# Mutating a nanobody against a cupin

The target is a cupin from Alphaproteobacteria, possibly a single domain of the protein.

Target sequence: MVLSFITSTPALADNQAGSDYARVVPVTKTEQTVTGQQIVYPAGNPNITSVVVTLQPGEETGRHLHSVPTFGYILDGELAISYEGSPEKTFKAGDGFVEALHTWHNGRAVGEKPVRILAVFIGSDAAPAVTRP

Starting nanobody, numbered sequentially along the chain: QVQLQESGGGLVQPGGSLRLSCAASGSIFDILKNGWYRQDPGKGRELVALIGKDGKIKYAGSVKGRFTISRDNAKNTVYLEMSSLKPEDTAVYYCNAASKEFKIIKVAFWGQGTQVTVSS

A model of the two together, with the target as the first chain:
């Protein structure tokens, strides 16, 4: 309910609004991708792109790879990602991760619910965000 | 999907010439830029030449004046004319196409590569 850095004094008595408030919730802290590669920022002029991707049940991202660090955060639903050369991984709402680099992969919604993903490509003018087969 | 197929590689003597071709098929209408890159075993890919949809061209310094990139839009084919070839031009040459998905996501497509070998 109250989500202000200038918090009103929460000292009012009672049962009403007793809720755990976490101003900062950790999501991701890593030097490696989900498949263990070292994260390397691209050379060149910065070009960050972010999108929200929705996959309906039965839809897939299609096979692709990234040559720039790509942060993913699951907004809703559950995502399964198949990797060439690594075990499949799944991610649920609230999970954040840095996607594999230079590794072919394909994402799909798990179950009968859509998945919504915030994808942030930490890119540059010298590299694509996505490479398709 | 865009599929790219290189051809025209081979063995030539120093000072010789080759013409590489890169034929594009599939969903080709959104290609914004084409390029040629080359790669020695165990190394990253090095840019050789770029040609944009607007016709602007860029060359790596090491090939400027010796290589010419061009595009035939009617055939959906990009060419690299290579002359005055040197042993250091020996590499696998890859063509590349750049586009955007959903107007904002930079996407690349690569061919399978064609070998160029310059030796006496």
């Amino acid at each position: 309910m109250v989500l202000s850095f200038i918090t009103s004094t929460p000292a009012l008595a009672d049962n009403q609004a007793g809720s755990d408030y976490a101003r900062v919730v950790p999501v991701t802290k890593t030097e490696q991708t989900v498949t263990g590669q070292q994260i390397v920022y691209p050379a060149g002029n910065p070009n960050i792109t972010s999108v929200v991707v929705t996959l309906q049940p039965g839809e897939e991202t299609g096979r692709h790879l990234h040559s720039v660090p790509t942060f993913g955060y699951i907004l809703d639903g559950e995502l399964a990602i198949s990797y060439e050369g690594s075990p499949e991984k799944t991610f649920k709402a609230g999970d954040g991760f840095v996607e594999a680099l230079h590794t072919w992969h394909n994402g799909r919604a798990v179950g009968e619910k859509p998945v919504r993903i915030l994808a942030v490509f930490i890119g540059s003018d010298a590299a694509p965000a996505v490479t398709r087969p | 999907q865009v599929q790219l197929q290189e051809s025209g590689g081979g063995l030539v003597q120093p000072g010789g010439s080759l013409r590489l071709s890169c034929a594009a098929s599939g969903s080709i209408f959104d290609i914004l830029k084409n390029g040629w890159y080359r790669q020695d075993p165990g190394k990253g890919r090095e840019l050789v030449a770029l040609i944009g949809k607007d016709g602007k061209i860029k060359y790596a310094g090491s090939v400027k004046g010796r290589f010419t990139i061009s595009r035939d839009n009617a055939k959906n084919t990009v060419y690299l004319e290579m002359s005055s070839l040197k042993p250091e031009d020996t590499a696998v040459y890859y063509c590349n196409a750049a586009s955007k998905e959903f107007k904002i996501i930079k996407v690349a497509f690569w061919g399978q590569g064609t070998q160029v070998t310059v030796s006496s």

All structures and binding outcomes here come from computed predictions, not from measurements.

## A98->W, K100->L, A108->E and F109->Y

Judge the mutant carrying A98->W, K100->L, A108->E and F109->Y: does predicted binding drop below that of the starting nanobody?

No, it climbs, and this mutant becomes the current lead. All four mutations lie in the binder's CDR3 loop. W98 rests against target A127 and P128, where alanine made no lasting contact. E108 keeps alanine's contact with target P128 and its backbone hydrogen bonds to V130 and R132, while adding packing and a hydrogen bond with T131. Y109 lies against target R132 as phenylalanine did, and position 100 stays uninvolved.

Elsewhere, binder E101 loses its salt bridge to target R132, I105 its contact with V130, and K106 its hydrogen bond to A127. The new contacts plausibly outweigh these losses, though no single mutation can be credited.

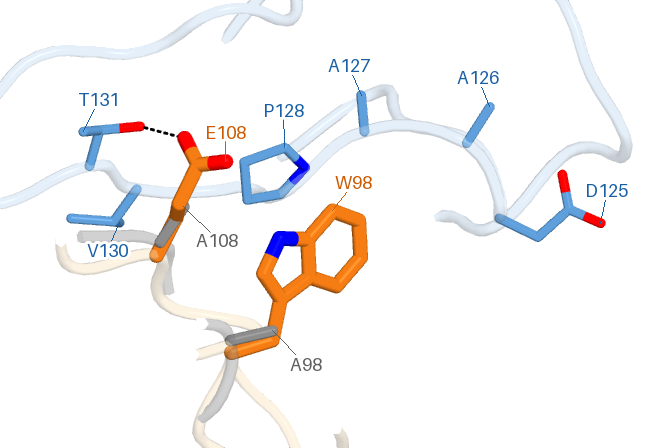
A108->E and A98->W near target A127, P128 and T131, with old side chains gray, new ones orange and target residues blue. Only one of the repeated predictions is pictured each time, with dashes for its possible hydrogen bonds; some don't hold up in repeat predictions, and the text doesn't count them.

## W98->L, I105->L, K106->Q and Y109->F

Up, down, or flat: predicted binding after W98->L, I105->L, K106->Q and Y109->F?

Down, so the current lead stays. The smaller L98 keeps target P128 but loses A127. L105 retains target F121 and trades V51 for V130. Q106 preserves the backbone pairing with target A129 and V130 but lacks lysine's hydrogen bond to the S124 backbone. F109 still meets target R132. Any of these mutations may contribute to the decline.

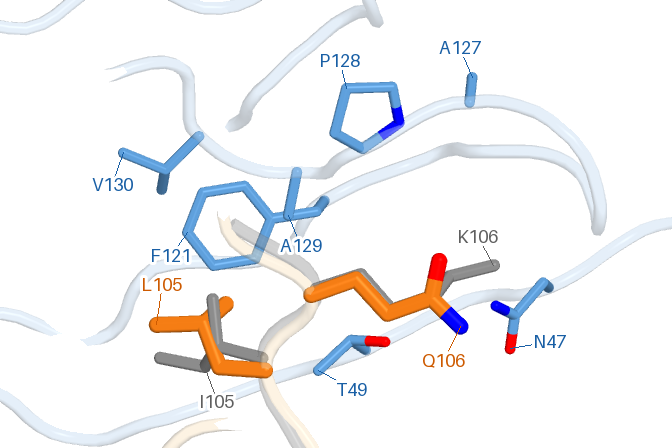
K106->Q and I105->L near target F121, A129 and V130.

## D30->E

Which better describes the D30->E mutant in the predictions: a stronger binder than the current lead, or a weaker one?

Neither; it is predicted to bind about equally and is not kept. Binder position 30, in CDR1, has no steady contact with the target as either acid, so the extra length probably changes little.

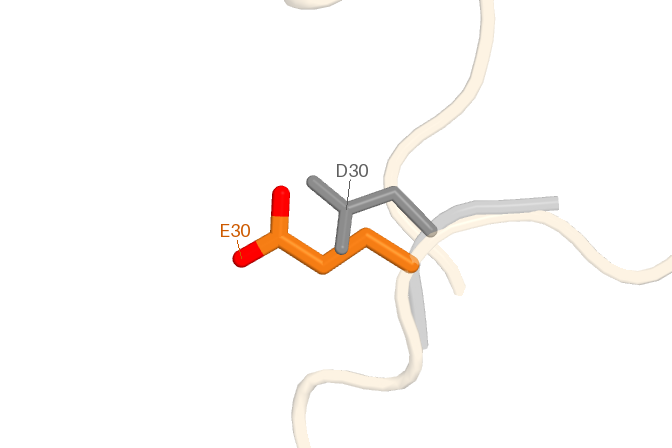
D30->E, with no target residue near enough to draw.

## I104->Y

Judge the I104->Y mutant: does modelled binding drop?

Yes, it drops, and the current lead keeps I104. This CDR3 isoleucine sits against target strand residues T49 and V51, whereas tyrosine meets only T49. A bulky, rigid ring may fit this patch less well than a compact aliphatic side chain.

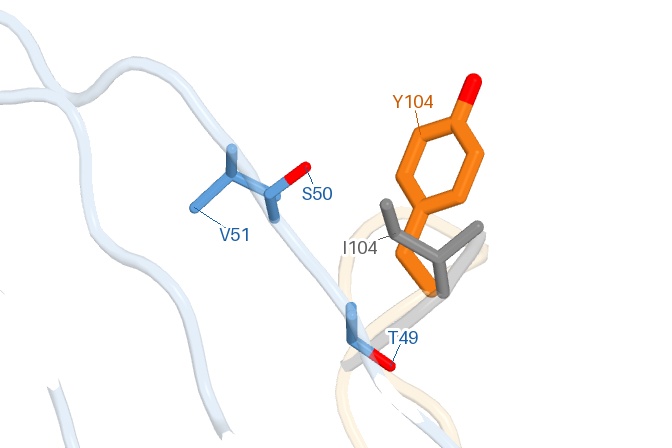
I104->Y beside target T49, S50 and V51.

## I104->F, I105->A and E108->K

Up, down, or flat: expected binding after I104->F, I105->A and E108->K?

Far down, and the mutant is dropped. It cannot be placed reliably on the target, so its contacts are unknown. In the current lead, I104 touches target T49 and V51, I105 touches V51 and F121, and E108 hydrogen bonds to T131. Adding a ring, shrinking a hydrophobic side chain and reversing a charge could each disturb that arrangement.

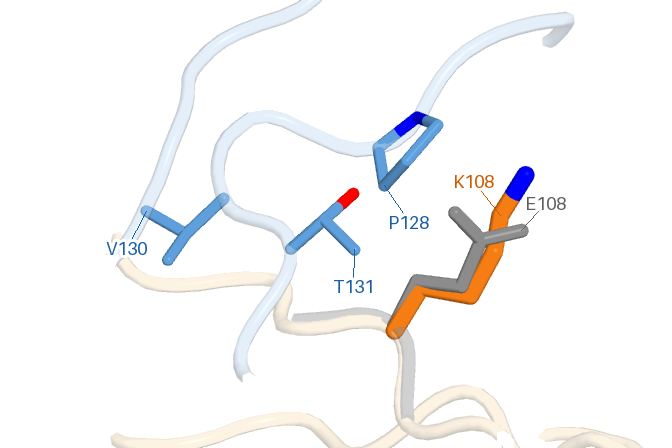
E108->K near target P128, V130 and T131, with the mutant overlaid on the current lead's pose.

## K33->R

Is the K33->R mutant predicted to be a stronger binder than the current lead, or a weaker one?

A stronger binder in the model, and it becomes the current lead. Neither lysine nor arginine at this CDR1 position holds a contact with the target. However, binder W98 now also reaches target A126, while K106 regains its hydrogen bond to the A127 backbone and leans on P128. The benefit seems indirect, perhaps arising from how CDR3 is positioned.

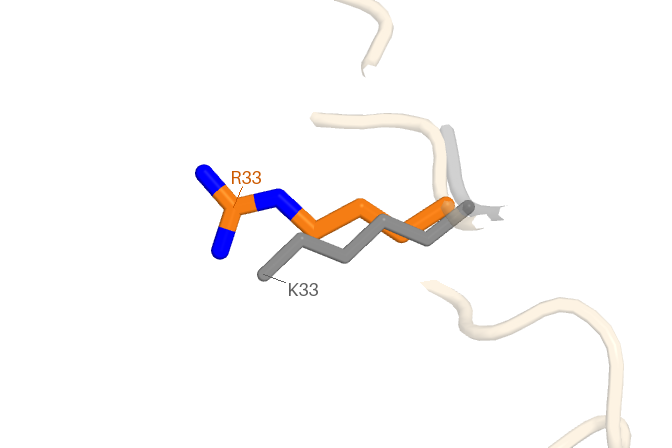
K33->R, with no target residue close enough to show.

## F29->E, W98->L, I105->L and K106->N

Judge the mutant with F29->E, W98->L, I105->L and K106->N: does computed binding drop?

Yes, it drops, leaving the current lead in place. Binder W98 covers target A126, A127 and P128, but leucine only grazes P128. The short N106 keeps its backbone pairing yet loses lysine's contact with target P128 and its hydrogen bonds to the S124, D125 and A127 backbone. L105 again swaps target V51 for V130, and CDR1 position 29 stays out of contact. A looser hold on the target loop is a likely contributor.

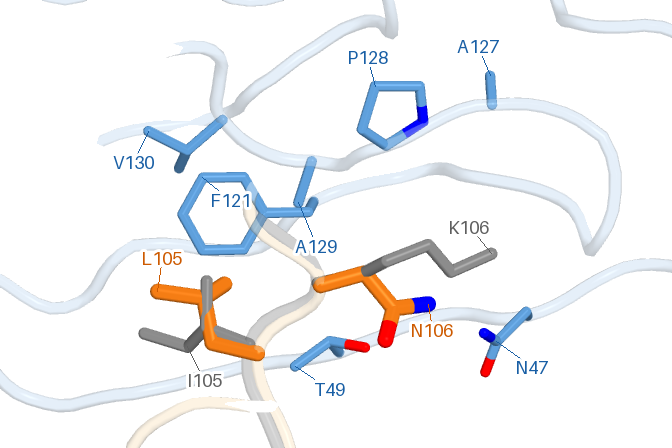
K106->N and I105->L near target F121, A127 and P128.

## I104->V, I105->L, K106->N and Y109->F

Up, down, or flat: predicted binding after I104->V, I105->L, K106->N and Y109->F?

Steeply down, so none is carried forward. Both V104 and L105 let go of target V51, although the leucine picks up A129 and V130. N106 again keeps only the backbone pairing, and F109 stays on target R132. Losing V51 together with lysine's loop contacts may explain the size of the fall.

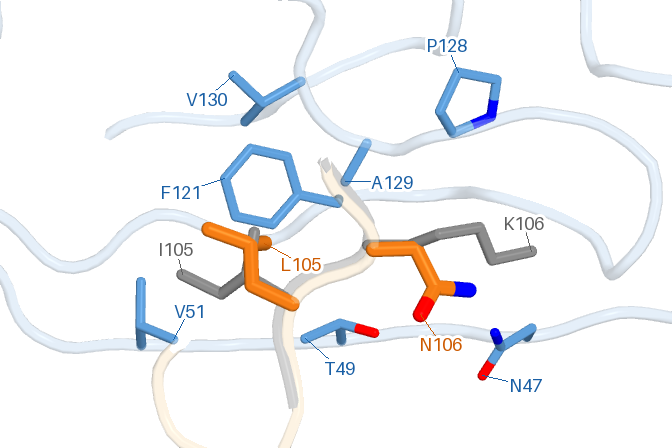
K106->N and I105->L near target V51, F121, A129 and V130.

## K56->S

Which better describes the modelled K56->S mutant: a stronger binder than the current lead, or a weaker one?

Neither; predicted binding is about the same, and K56 stays. This CDR2 position forms no stable contact with the target before or after, which may be why its charge is dispensable.

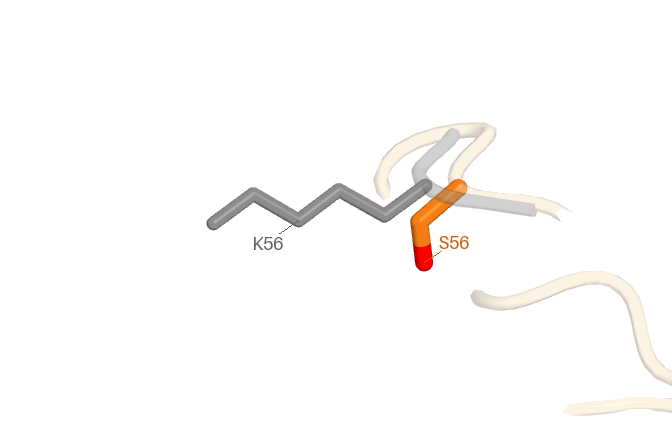
K56->S, with no target residue within drawing range.

## G52->Y, S99->I and I104->V

Judge the mutant with G52->Y, S99->I and I104->V: does predicted binding drop?

No, it climbs, and all three mutations enter the current lead. Binder positions 52, in CDR2, and 99, in CDR3, have no lasting target contact before or after. V104 keeps target T49 but gives up V51. The contacts do not explain this gain, and the three effects cannot be separated.

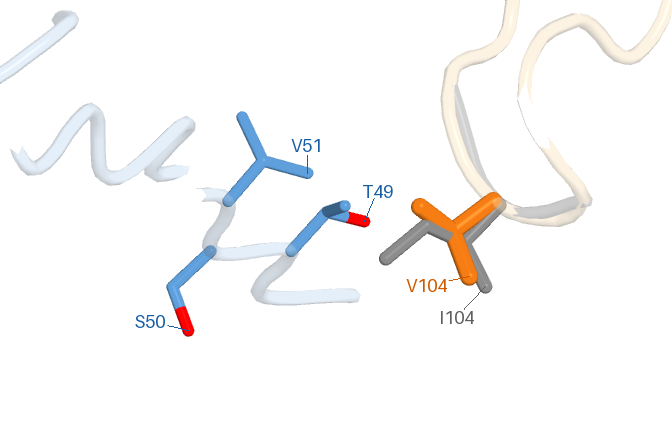
I104->V beside target T49, S50 and V51.

## I105->M, E108->Y and Y109->S

Up, down, or flat: modelled binding after I105->M, E108->Y and Y109->S?

Down by a wide margin, and the current lead stands. Its I105 now contacts target V51, F121 and V130, whereas methionine misses V51. Y108 lacks glutamate's hydrogen bond to target T131, and the small S109 merely brushes R132. Binder W98 also loses target A126, and K106 loses P128. New contacts, from binder Q1 to the target T61 backbone and binder W110 to target P133, apparently fail to compensate.

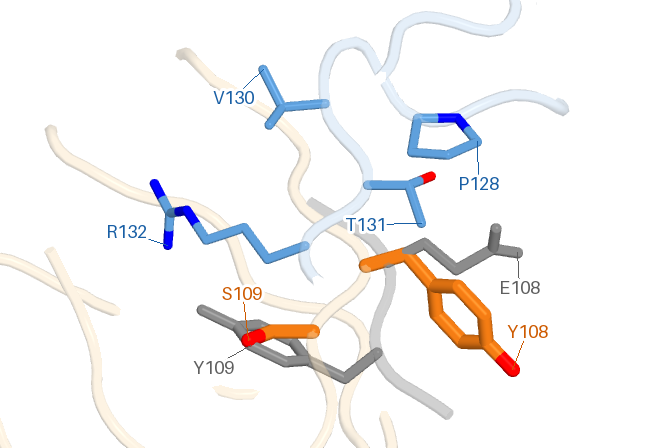
E108->Y and Y109->S near target P128, T131 and R132.

## K56->S

With Y52, I99 and V104 present, does K56->S give a stronger predicted binder than the current lead, or a weaker one?

Neither; it is again expected to bind equivalently and is not adopted. Both lysine and serine remain clear of steady contact with the target, suggesting that binder position 56 matters little in either background.

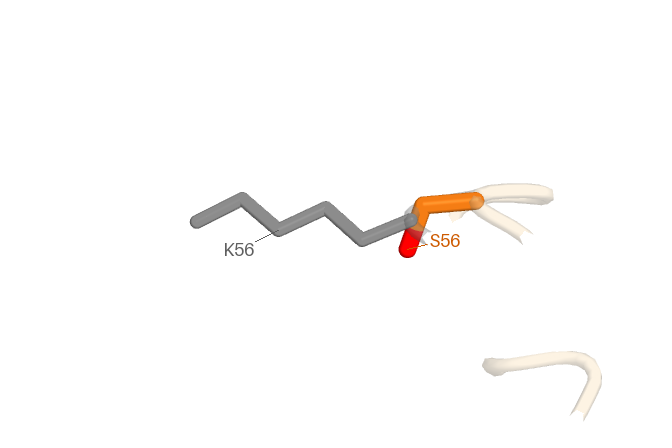
K56->S, with no target residue close enough to appear.

## I105->F

Judge the I105->F mutant: does computed binding drop?

Yes, it drops sharply, so I105 stays. Phenylalanine keeps target V51 and V130 but loses F121. Because this mutation comes alone, it shows how sensitive the predictions are to binder position 105. Hydrophobicity seems insufficient here, and isoleucine's compact, beta-branched shape probably suits these strand residues better.

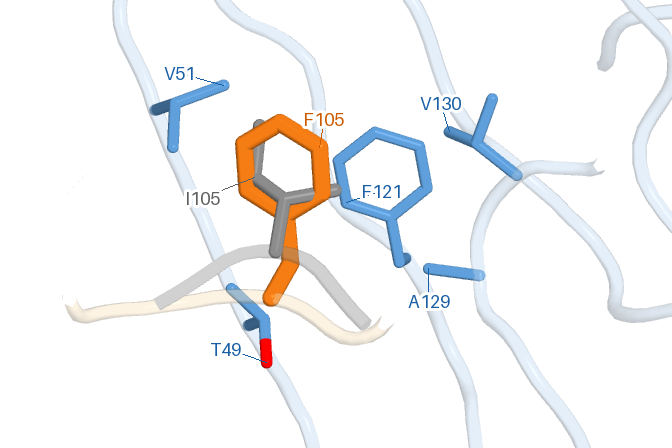
I105->F among target V51, F121 and V130.

## V104->A, I105->F, E108->L and Y109->F

Up, down, or flat: expected binding after V104->A, I105->F, E108->L and Y109->F?

Far down, and the mutant is discarded. Where valine rested on target T49, A104 only skims T49 and V51. L108 keeps its packing and backbone bonds but loses glutamate's hydrogen bond to target T131, while F109 remains on R132. F105 here retains all of isoleucine's partners and adds target A129, yet it was very costly alone, so touching more residues need not mean fitting better.

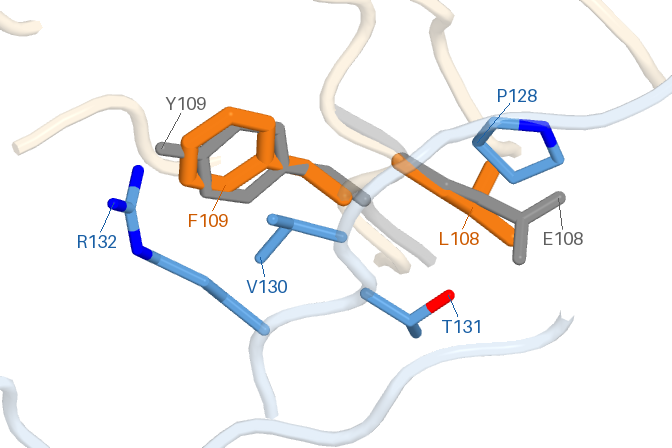
E108->L and Y109->F near target P128, T131 and R132.

## E101->T, E108->K and Y109->F

Which better describes the mutant with E101->T, E108->K and Y109->F: a stronger predicted binder than the current lead, or a weaker one?

A much weaker one in the predictions, and it is not kept. No dependable bound arrangement emerges, so there are no new contacts to compare. In the current lead, E101 only grazes target R132, Y109 lies against it, and E108 hydrogen bonds to T131. Both mutants containing E108->K lack a reliable pose, which casts suspicion on that charge reversal, although it is never tested alone.

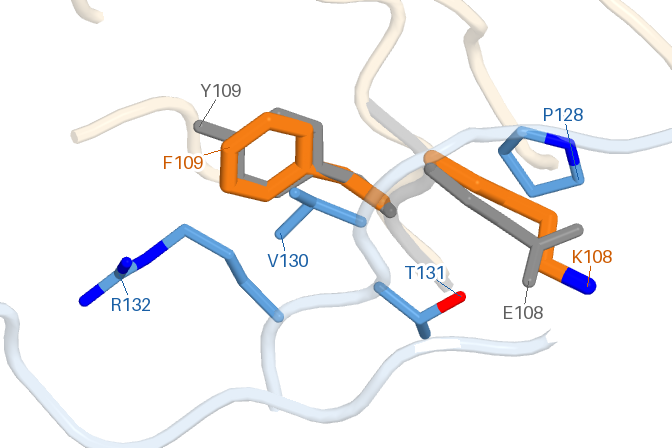
E108->K and Y109->F near target P128, V130, T131 and R132.

## The resulting design and what the target favors

The best design carries K33->R, G52->Y, A98->W, S99->I, K100->L, I104->V, A108->E and F109->Y. It is predicted to bind far better than the starting nanobody, and its interface is modelled with confidence.

Final sequence: QVQLQESGGGLVQPGGSLRLSCAASGSIFDILRNGWYRQDPGKGRELVALIYKDGKIKYAGSVKGRFTISRDNAKNTVYLEMSSLKPEDTAVYYCNAWILEFKVIKVEYWGQGTQVTVSS

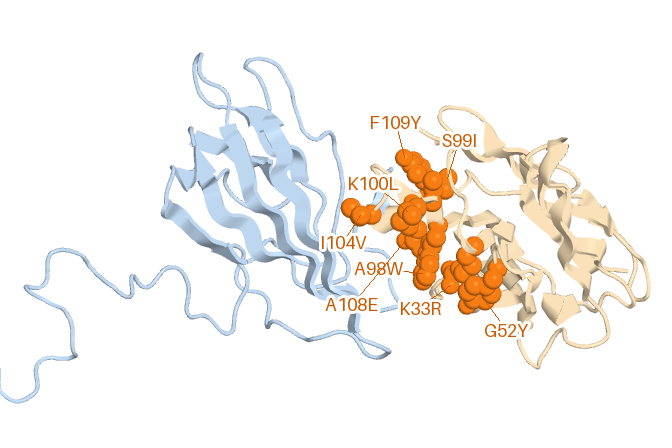
The whole final complex, with the target pale blue, the binder pale orange and side chains that differ from the start as orange spheres.

The predictions favor an interface carried by CDR3, with binder positions 106 and 108 pairing backbone to backbone with target A129, V130 and R132. The clearest side-chain preference is isoleucine at 105, against target V51, F121 and V130. Beside it, a compact isoleucine or valine at 104 suits target T49.

Evidence from combined mutations also favors a broad tryptophan at 98 over target A126 to P128, a long lysine at 106 reaching the target backbone, glutamate at 108 bonding to target T131, and an aromatic ring at 109 on target R132. Binder V107 contacts target V130 and R132 but is never varied. Residues outside the interface can help too, as binder R33 does.

The predictions argue against aromatic rings at 104 or 105 and, less certainly, against shortening 98, 106 or 109 or placing a positive charge at 108.